Designing a minibinder against a Fibrobacter barstar domain protein

The target is a barstar (barnase inhibitor) domain-containing protein from Fibrobacter.

Target sequence: MMKEELFNLIKKHQYNISIYTEDIFERRCQEEIIRSDEDKSSFVYIEFDFESINATLGNESNSQQFWNIFMETLSQNKRGSDILGFLEHESGIGLLLLDSKLNGWNRLVGRFIRTASKHDFEIMKLVLDKIVKPIVYPACIQDIQAQEVAKQAQ

Starting binder sequence: QLTAAELEKLIEELVRQFLRILIEMEEIMENRKDGDNEKLLELLEEAQQLKREFREIDEELEELEQ

A model of the two together, with the target as the first chain:
């Protein structure tokens, strides 16, 4: 039961973090897809699946440390545009980086790794590299369309 | 006939499916082999159809709120 443990960590350390309910987060995702299409803006969407991350971490101590570092990183100088919410059935945490592309995710990864280094928690890089996959919208669709056009021109 | 609340829940489901498909497409792109193009195009068409559907429902909701 990861949700209750996550709220206990936030409360214990008094992190300044808000996590939207599943319904509200999904509404924000809908709004951002529509906004992106209308304004030609870009966003990054990331899922942090509890089961996958906990399995990679292997034990409760590592899981608590991962989520402490996660919350510490996001609570420091957090941009007002970054949005956290629960995924379906509270299976994980979703993150929206508004008005961002892949370089915005890469900067955030750098902050996670720097915070992890302060805590001697090197497994952070493994999770971020192998388990977490950013989606850059609309580039994720546009890149596929461009590759298919290029192939047909060959 | 679906109520506004029922339409909102339907949109939530369609948006969730859309995002899931984008994730699947990205995984295919990272592990891409020559045989994957047909699956990728099918997923792209499905994603675009889901987006059309939730946009149509959103427009219906706006009309109901008038």
């Amino acid at each position: 039961m990861m949700k209750e443990e996550l709220f206990n960590l936030i409360k214990k350390h008094q992190y300044n973090i808000s996590i939207y309910t599943e319904d509200i987060f999904e509404r924000r995702c809908q709004e951002e897809i529509i906004r992106s299409d209308e304004d030609k803006s870009s966003f990054v969407y990331i899922e942090f699946d509890f089961e996958s991350i906990n399995a990679t971490l292997g034990n409760e101590s590592n899981s608590q440390q991962f989520w402490n570092i996660f919350m510490e990183t996001l609570s420091q100088n957090k941009r007002g545009s970054d949005i956290l919410g629960f995924l379906e059935h509270e299976s994980g945490i979703g993150l929206l980086l508004l008005d961002s592309k892949l370089n915005g995710w890469n900067r955030l990864v750098g902050r996670f790794i720097r915070t992890a280094s302060k805590h001697d928690f090197e497994i952070m890089k493994l999770v971020l590299d192998k388990i977490v996959k950013p989606i850059v919208y609309p580039a994720c669709i546009q890149d596929i369309q461009a590759q298919e056009v290029a192939k047909q021109a060959q | 006939q679906l109520t506004a609340a029922e339409l909102e829940k339907l949109i939530e489901e369609l948006v969730r499916q859309f995002l899931r498909i984008l994730i699947e497409m990205e995984e295919i792109m990272e592990n891409r082999k020559d045989g994957d193009n047909e699956k990728l195009l099918e997923l792209l068409e499905e994603a675009q159809q889901l987006k059309r559907e939730f946009r149509e429902i959103d427009e219906e909701l706006e009309e109901l709120e008038q």

All structures and effects on binding here are computed predictions, and none has been measured.

1. Are the binder mutations Leu19Lys and Gln48Leu good or bad for binding? Good, by prediction, and this mutant becomes the parent sequence. In the first helix, Lys19 keeps leucine's packing against the target's Cys29 and Tyr45, while adding a salt bridge to target Glu26 and a hydrogen bond to Tyr45. Its greasy stem and charged tip seem to suit this mixed surface. Leu48, in the second helix, only grazes the target, though its contribution cannot be separated out.

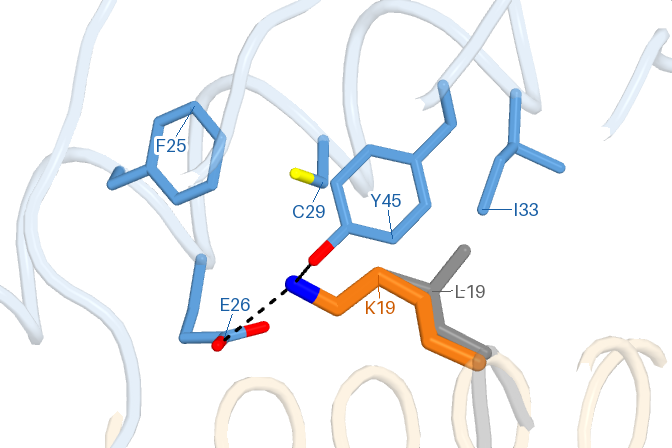
Leu19Lys near target Glu26, Cys29 and Tyr45, with the old side chain gray, the new one orange and target residues blue. These views use one predicted model apiece and draw its polar contacts as dashes; only those that persist from model to model count as bonds in the text.

2. If only mutants that improve binding are worth keeping, does Ile11Glu with Leu44Phe qualify? It doesn't; predicted binding falls sharply. In the parent sequence, Ile11 rests on target Gln30, and Leu44 on target Ile144 and Gln145. The mutant cannot be placed reliably on the target, so an unwelcome charge or an oversized ring is only a guess at the cause.

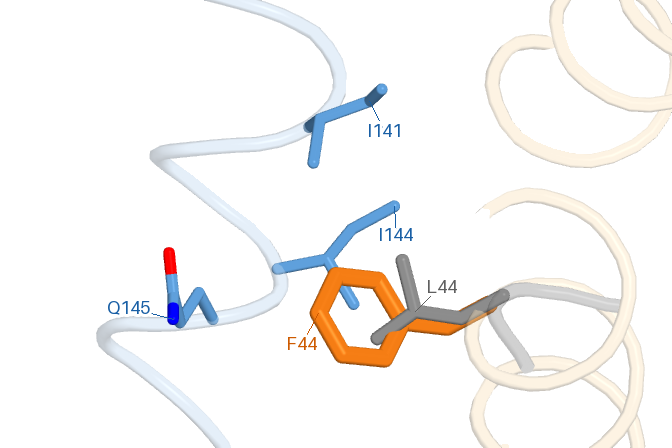
Leu44Phe with target Ile141, Ile144 and Gln145.

3. Do Glu30Trp and Leu44Thr reduce binding? No, predicted binding holds, and the parent sequence stays. Trp30 still lies against target Lys133 but gives up the salt bridge, while the smaller Thr44 only brushes target Ile144 and Gln145. Neither the bridge nor leucine's closer fit appears essential.

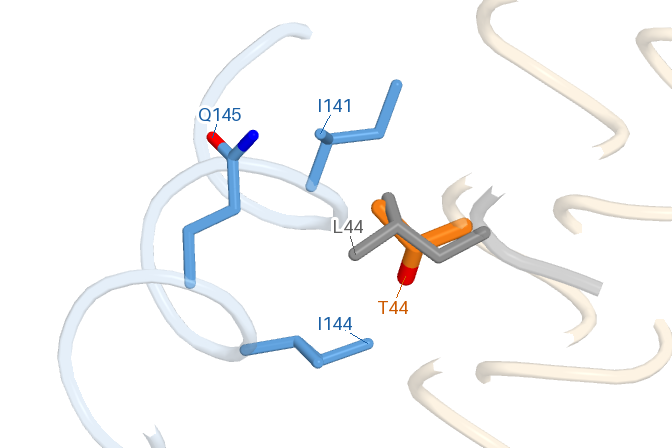
Leu44Thr with target Ile141, Ile144 and Gln145.

4. Say we put Phe18Leu and Glu26Val into the binder: gain, loss, or no real change? A predicted loss. Phe18 spans the target's Ile33, Tyr137 and Ile141, whereas leucine scarcely reaches Ile33. Val26 loosens the contact with target Ile135, and binder Lys19 loses its hydrogen bond. Poorer coverage of the hydrophobic surface is a likely cause, but either mutation could be responsible.

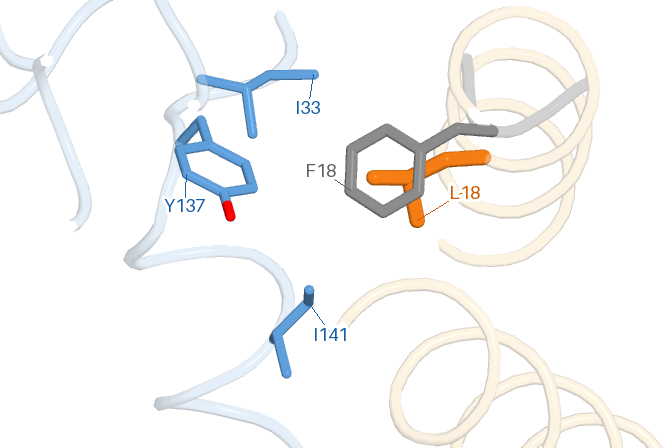
Phe18Leu beside target Ile33, Tyr137 and Ile141.

5. What happens when the binder carries Glu12Met and Val15Ala? Binding is expected to deteriorate. Met12 removes a negative charge near target Asp23 and still meets target Glu26 and Arg27, while Ala15 keeps valine's contact with target Gln30. These local contacts do not readily explain the decline, although alanine offers less surface and, farther away, binder Arg55 loses its salt bridge to target Asp37.

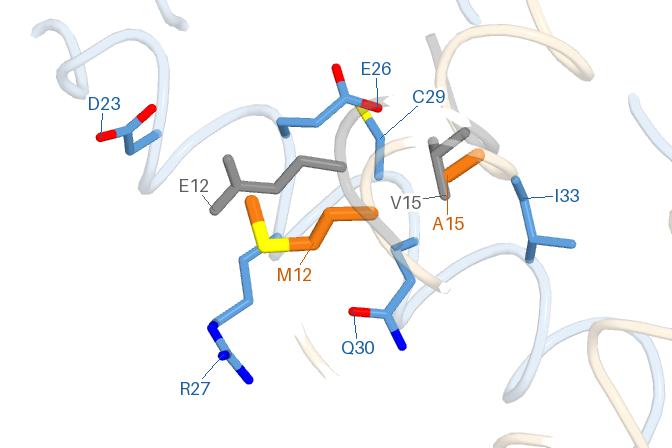
Glu12Met and Val15Ala near target Asp23, Glu26, Arg27 and Gln30.

6. After Leu41Ala and Lys51Ile, does binding go down? Yes, the prediction is far worse. Lys51 makes a salt bridge to target Asp37 and a hydrogen bond to target Tyr137; isoleucine can form neither and simply leans on the tyrosine. Ala41 also loses leucine's contact with target Glu148. The second helix seems to lose its hold in two places, with the share of each unknown.

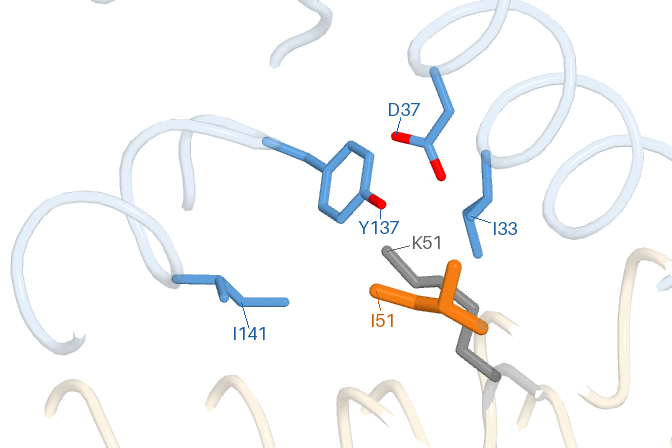
Lys51Ile among target Ile33, Asp37, Tyr137 and Ile141.

7. Is Glu12Lys with Glu27Asp good or bad for binding? It is predicted to be good, and both mutations join the parent sequence. Glu12 sits near the similarly charged target Asp23, and lysine turns that repulsion into a salt bridge. Position 27 goes from no stable contact to a faint one with target Lys133. The charge reversal is the more plausible explanation, though it is not tested alone.

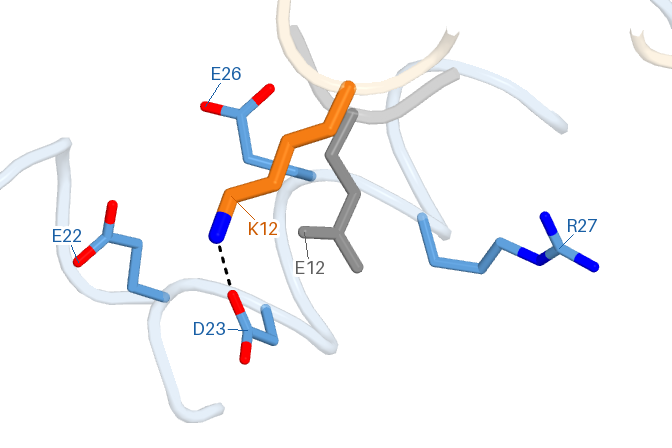
Glu12Lys near target Glu22, Asp23, Glu26 and Arg27.

8. Does Glu30Gln with Asp58Arg qualify as an improvement worth keeping? It doesn't; predicted binding is flat. Gln30 loses the salt bridge to target Lys133. Arg58 drops aspartate's hydrogen bond to target Gln30 but stays against target Ile34, and binder Phe54 gains packing on both those residues. The changes may offset one another, or each may matter little.

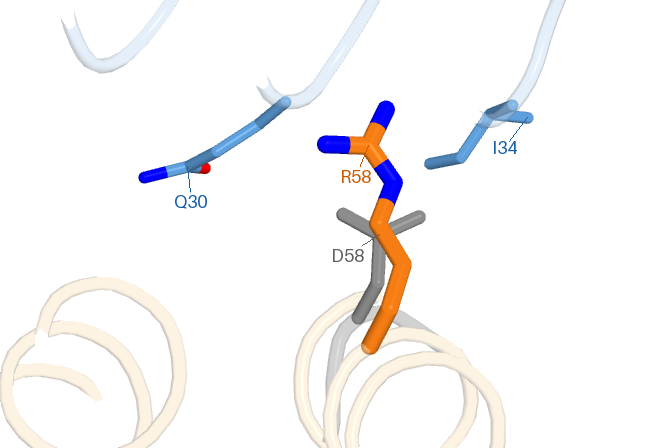
Asp58Arg beside target Gln30 and Ile34.

9. Do Arg55Tyr and Asp58Arg reduce binding? No, they increase it in the prediction, and both enter the parent sequence. Arg55 forms salt bridges with target Asp37 and Glu38; tyrosine instead packs against Asp37 and hydrogen-bonds to it, while keeping contact with target Ile34. Arg58 again rests on Ile34, and binder Phe54 shifts from target Ile33 to Gln30 and Ile34. Since Asp58Arg brings no gain alongside Glu30Gln, the tyrosine's ring and hydroxyl may be what helps, alone or together with Arg58.

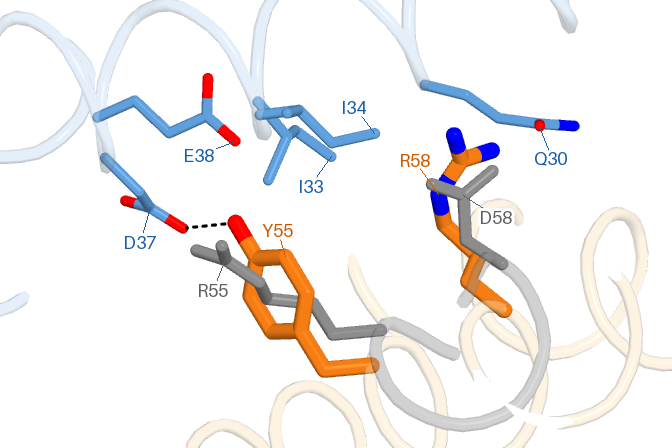
Arg55Tyr and Asp58Arg with target Gln30, Ile34, Asp37 and Glu38.

10. Suppose we introduce Phe18Leu and Leu22Ala: gain, loss, or no real change? A loss in modelled binding. Leu18 again falls short of target Tyr137 and Ile141. Leu22 nestles against target Ile135, Cys140 and Ile141, but alanine only skims the first two. Shrinking both side chains probably leaves this hydrophobic patch underfilled.

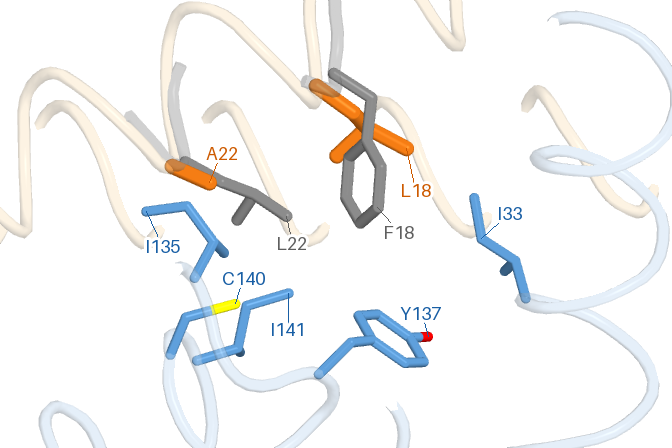
Leu22Ala and Phe18Leu with target Ile33, Ile135, Tyr137, Cys140 and Ile141.

11. What happens to binding with Leu22Phe and Leu41Tyr? It is predicted to weaken. Each ring keeps leucine's contacts, with Phe22 adding target Tyr137 and Tyr41 adding target Ile144. However, binder Phe18 loses target Tyr137 and Ile141, and binder Val15 loses target Gln30. A larger residue at 22 may gain its contacts by displacing a well-seated neighbor, though Tyr41 could also contribute.

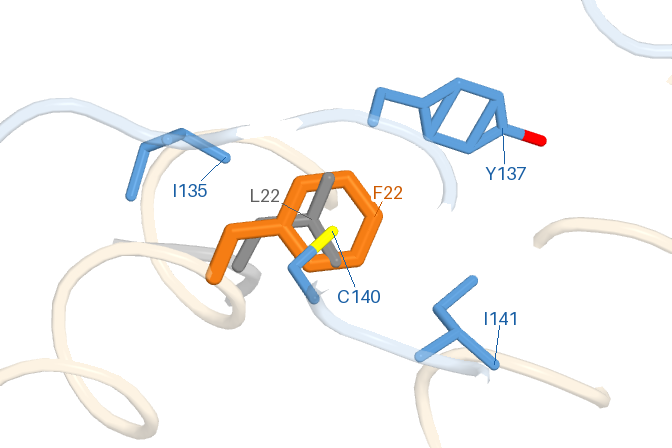
Leu22Phe among target Ile135, Tyr137, Cys140 and Ile141.

12. Does binding drop after Glu53Arg and Glu56Gln? No, it is computed to stay level, and the parent sequence is unchanged. Neither of these second-helix positions has a lasting contact with the target before or after, which probably explains why their charges matter so little.

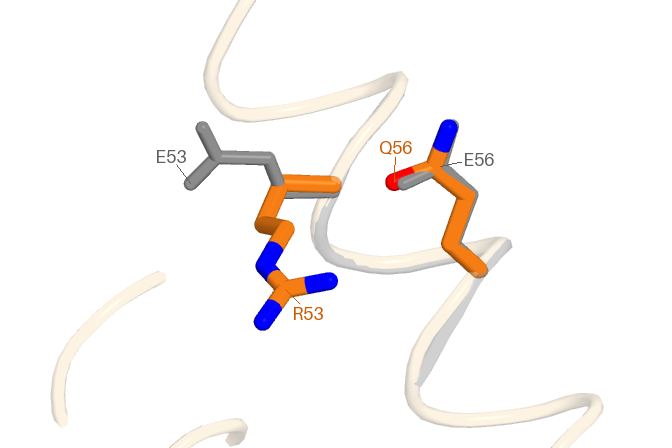
Glu53Arg and Glu56Gln, with no target residue close enough to draw.

13. Are Ile11Ala and Leu48Lys good or bad for binding? Neither, by prediction, so they are not kept. Ala11 retains only a trace of isoleucine's contact with target Gln30, and Lys48, like leucine, merely brushes target Gln145. Neither position appears to need a large hydrophobic side chain.

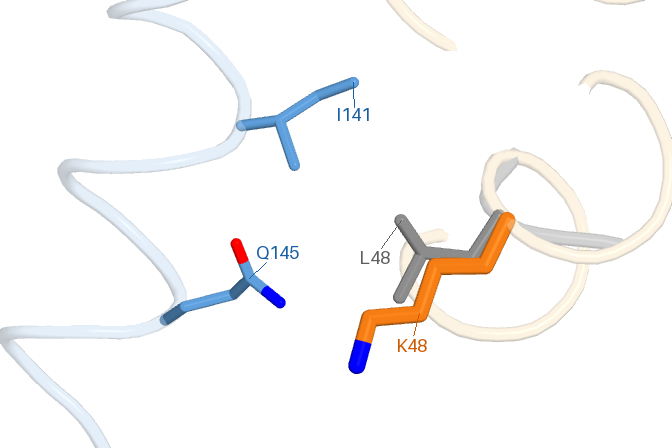
Leu48Lys near target Ile141 and Gln145.

14. With room only for improvements, does Ile11Met with Gln17Met make the cut? It doesn't; modelled binding is about the same. Met11 touches target Gln30 more lightly than isoleucine does, and position 17 has no consistent target partner in either form. Close packing at 11 again looks dispensable.

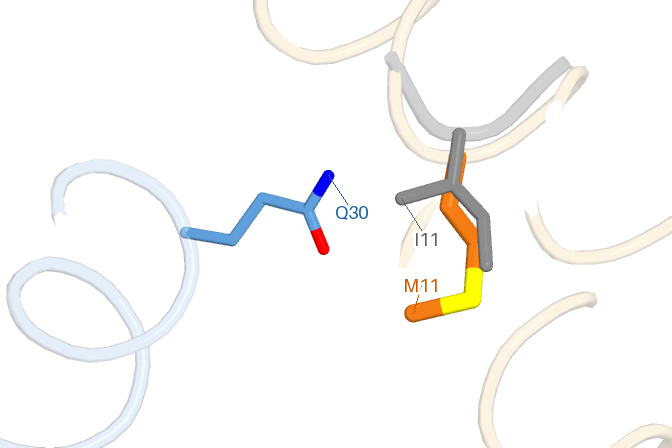
Ile11Met beside target Gln30.

15. Do Arg16Met and Leu22Trp reduce binding? Yes, and the predicted drop is large. Met16 stays against target Glu88 but cannot keep arginine's salt bridge. Trp22 reaches target Phe43 and Tyr137 while losing leucine's contact with target Ile141. The missing charge pair, a poor fit for the bulky ring, or both could account for the result.

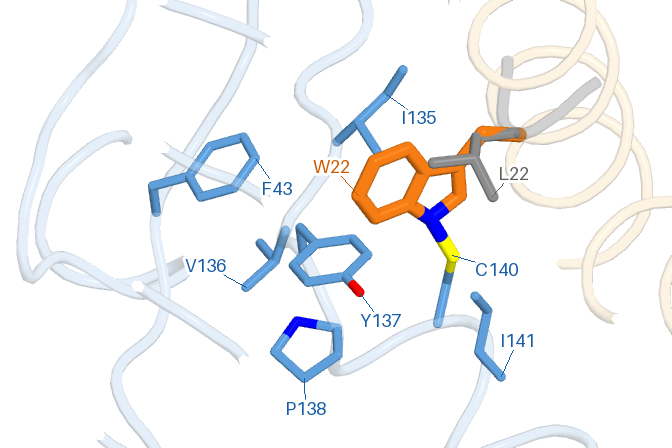
Leu22Trp with target Phe43, Ile135, Tyr137, Cys140 and Ile141.

16. Say the binder takes on Phe54Tyr and Tyr55Asp: gain, loss, or no real change? A predicted loss. Tyr54 stays on target Ile34 and hydrogen-bonds to the backbone of target Gln30. Asp55, however, gives up tyrosine's packing and hydrogen bond and puts a negative charge beside target Asp37. Binder Lys51 also loses its hydrogen bond to target Tyr137. Repulsion and lost packing plausibly outweigh the new bond.

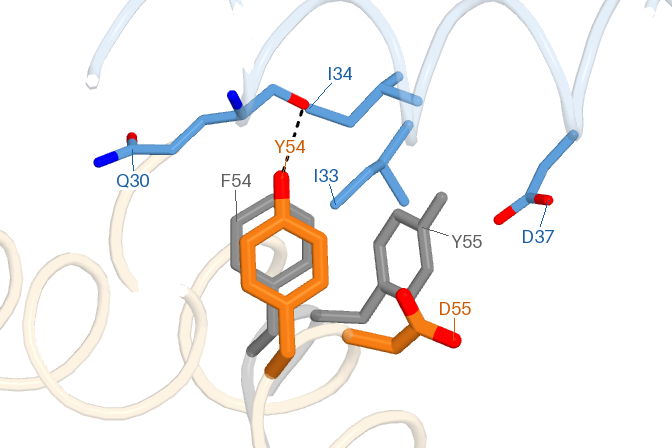
Phe54Tyr and Tyr55Asp near target Gln30, Ile33, Ile34 and Asp37.

The best design is mutant 9, which carries Glu12Lys, Leu19Lys, Glu27Asp, Gln48Leu, Arg55Tyr and Asp58Arg. It is predicted to bind far better than the starting design, with a confidently modelled interface.

Final binder sequence: QLTAAELEKLIKELVRQFKRILIEMEDIMENRKDGDNEKLLELLEEALQLKREFYEIREELEELEQ

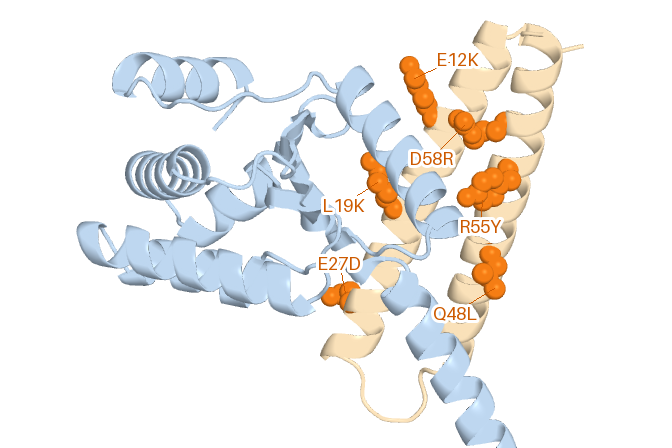
The final complex, with the target pale blue, the binder pale orange and side chains that differ from the start as orange spheres.

The predictions favor a closely fitted hydrophobic center: binder Phe18 against target Ile33, Tyr137 and Ile141, and binder Leu22 against target Ile135, Cys140 and Ile141. Around it they favor positive side chains facing the target's acids, with binder Lys12, Arg16, Lys19 and Lys51 paired to target Asp23, Glu88, Glu26 and Asp37, respectively. At binder position 55 they favor a tyrosine that can both pack and hydrogen-bond, here accompanied by Arg58. Binder positions 17, 30, 48, 53 and 56 tolerate the replacements tried.

Because the mutations come in pairs, advice on single positions is an inference. With that caution, the predictions favor keeping binder Val15 and Leu41, and argue against shrinking Phe18, making Leu22 smaller or aromatic, removing the charge from Arg16 or Lys51, placing an acid at 55, or combining an acid at 11 with a ring at 44.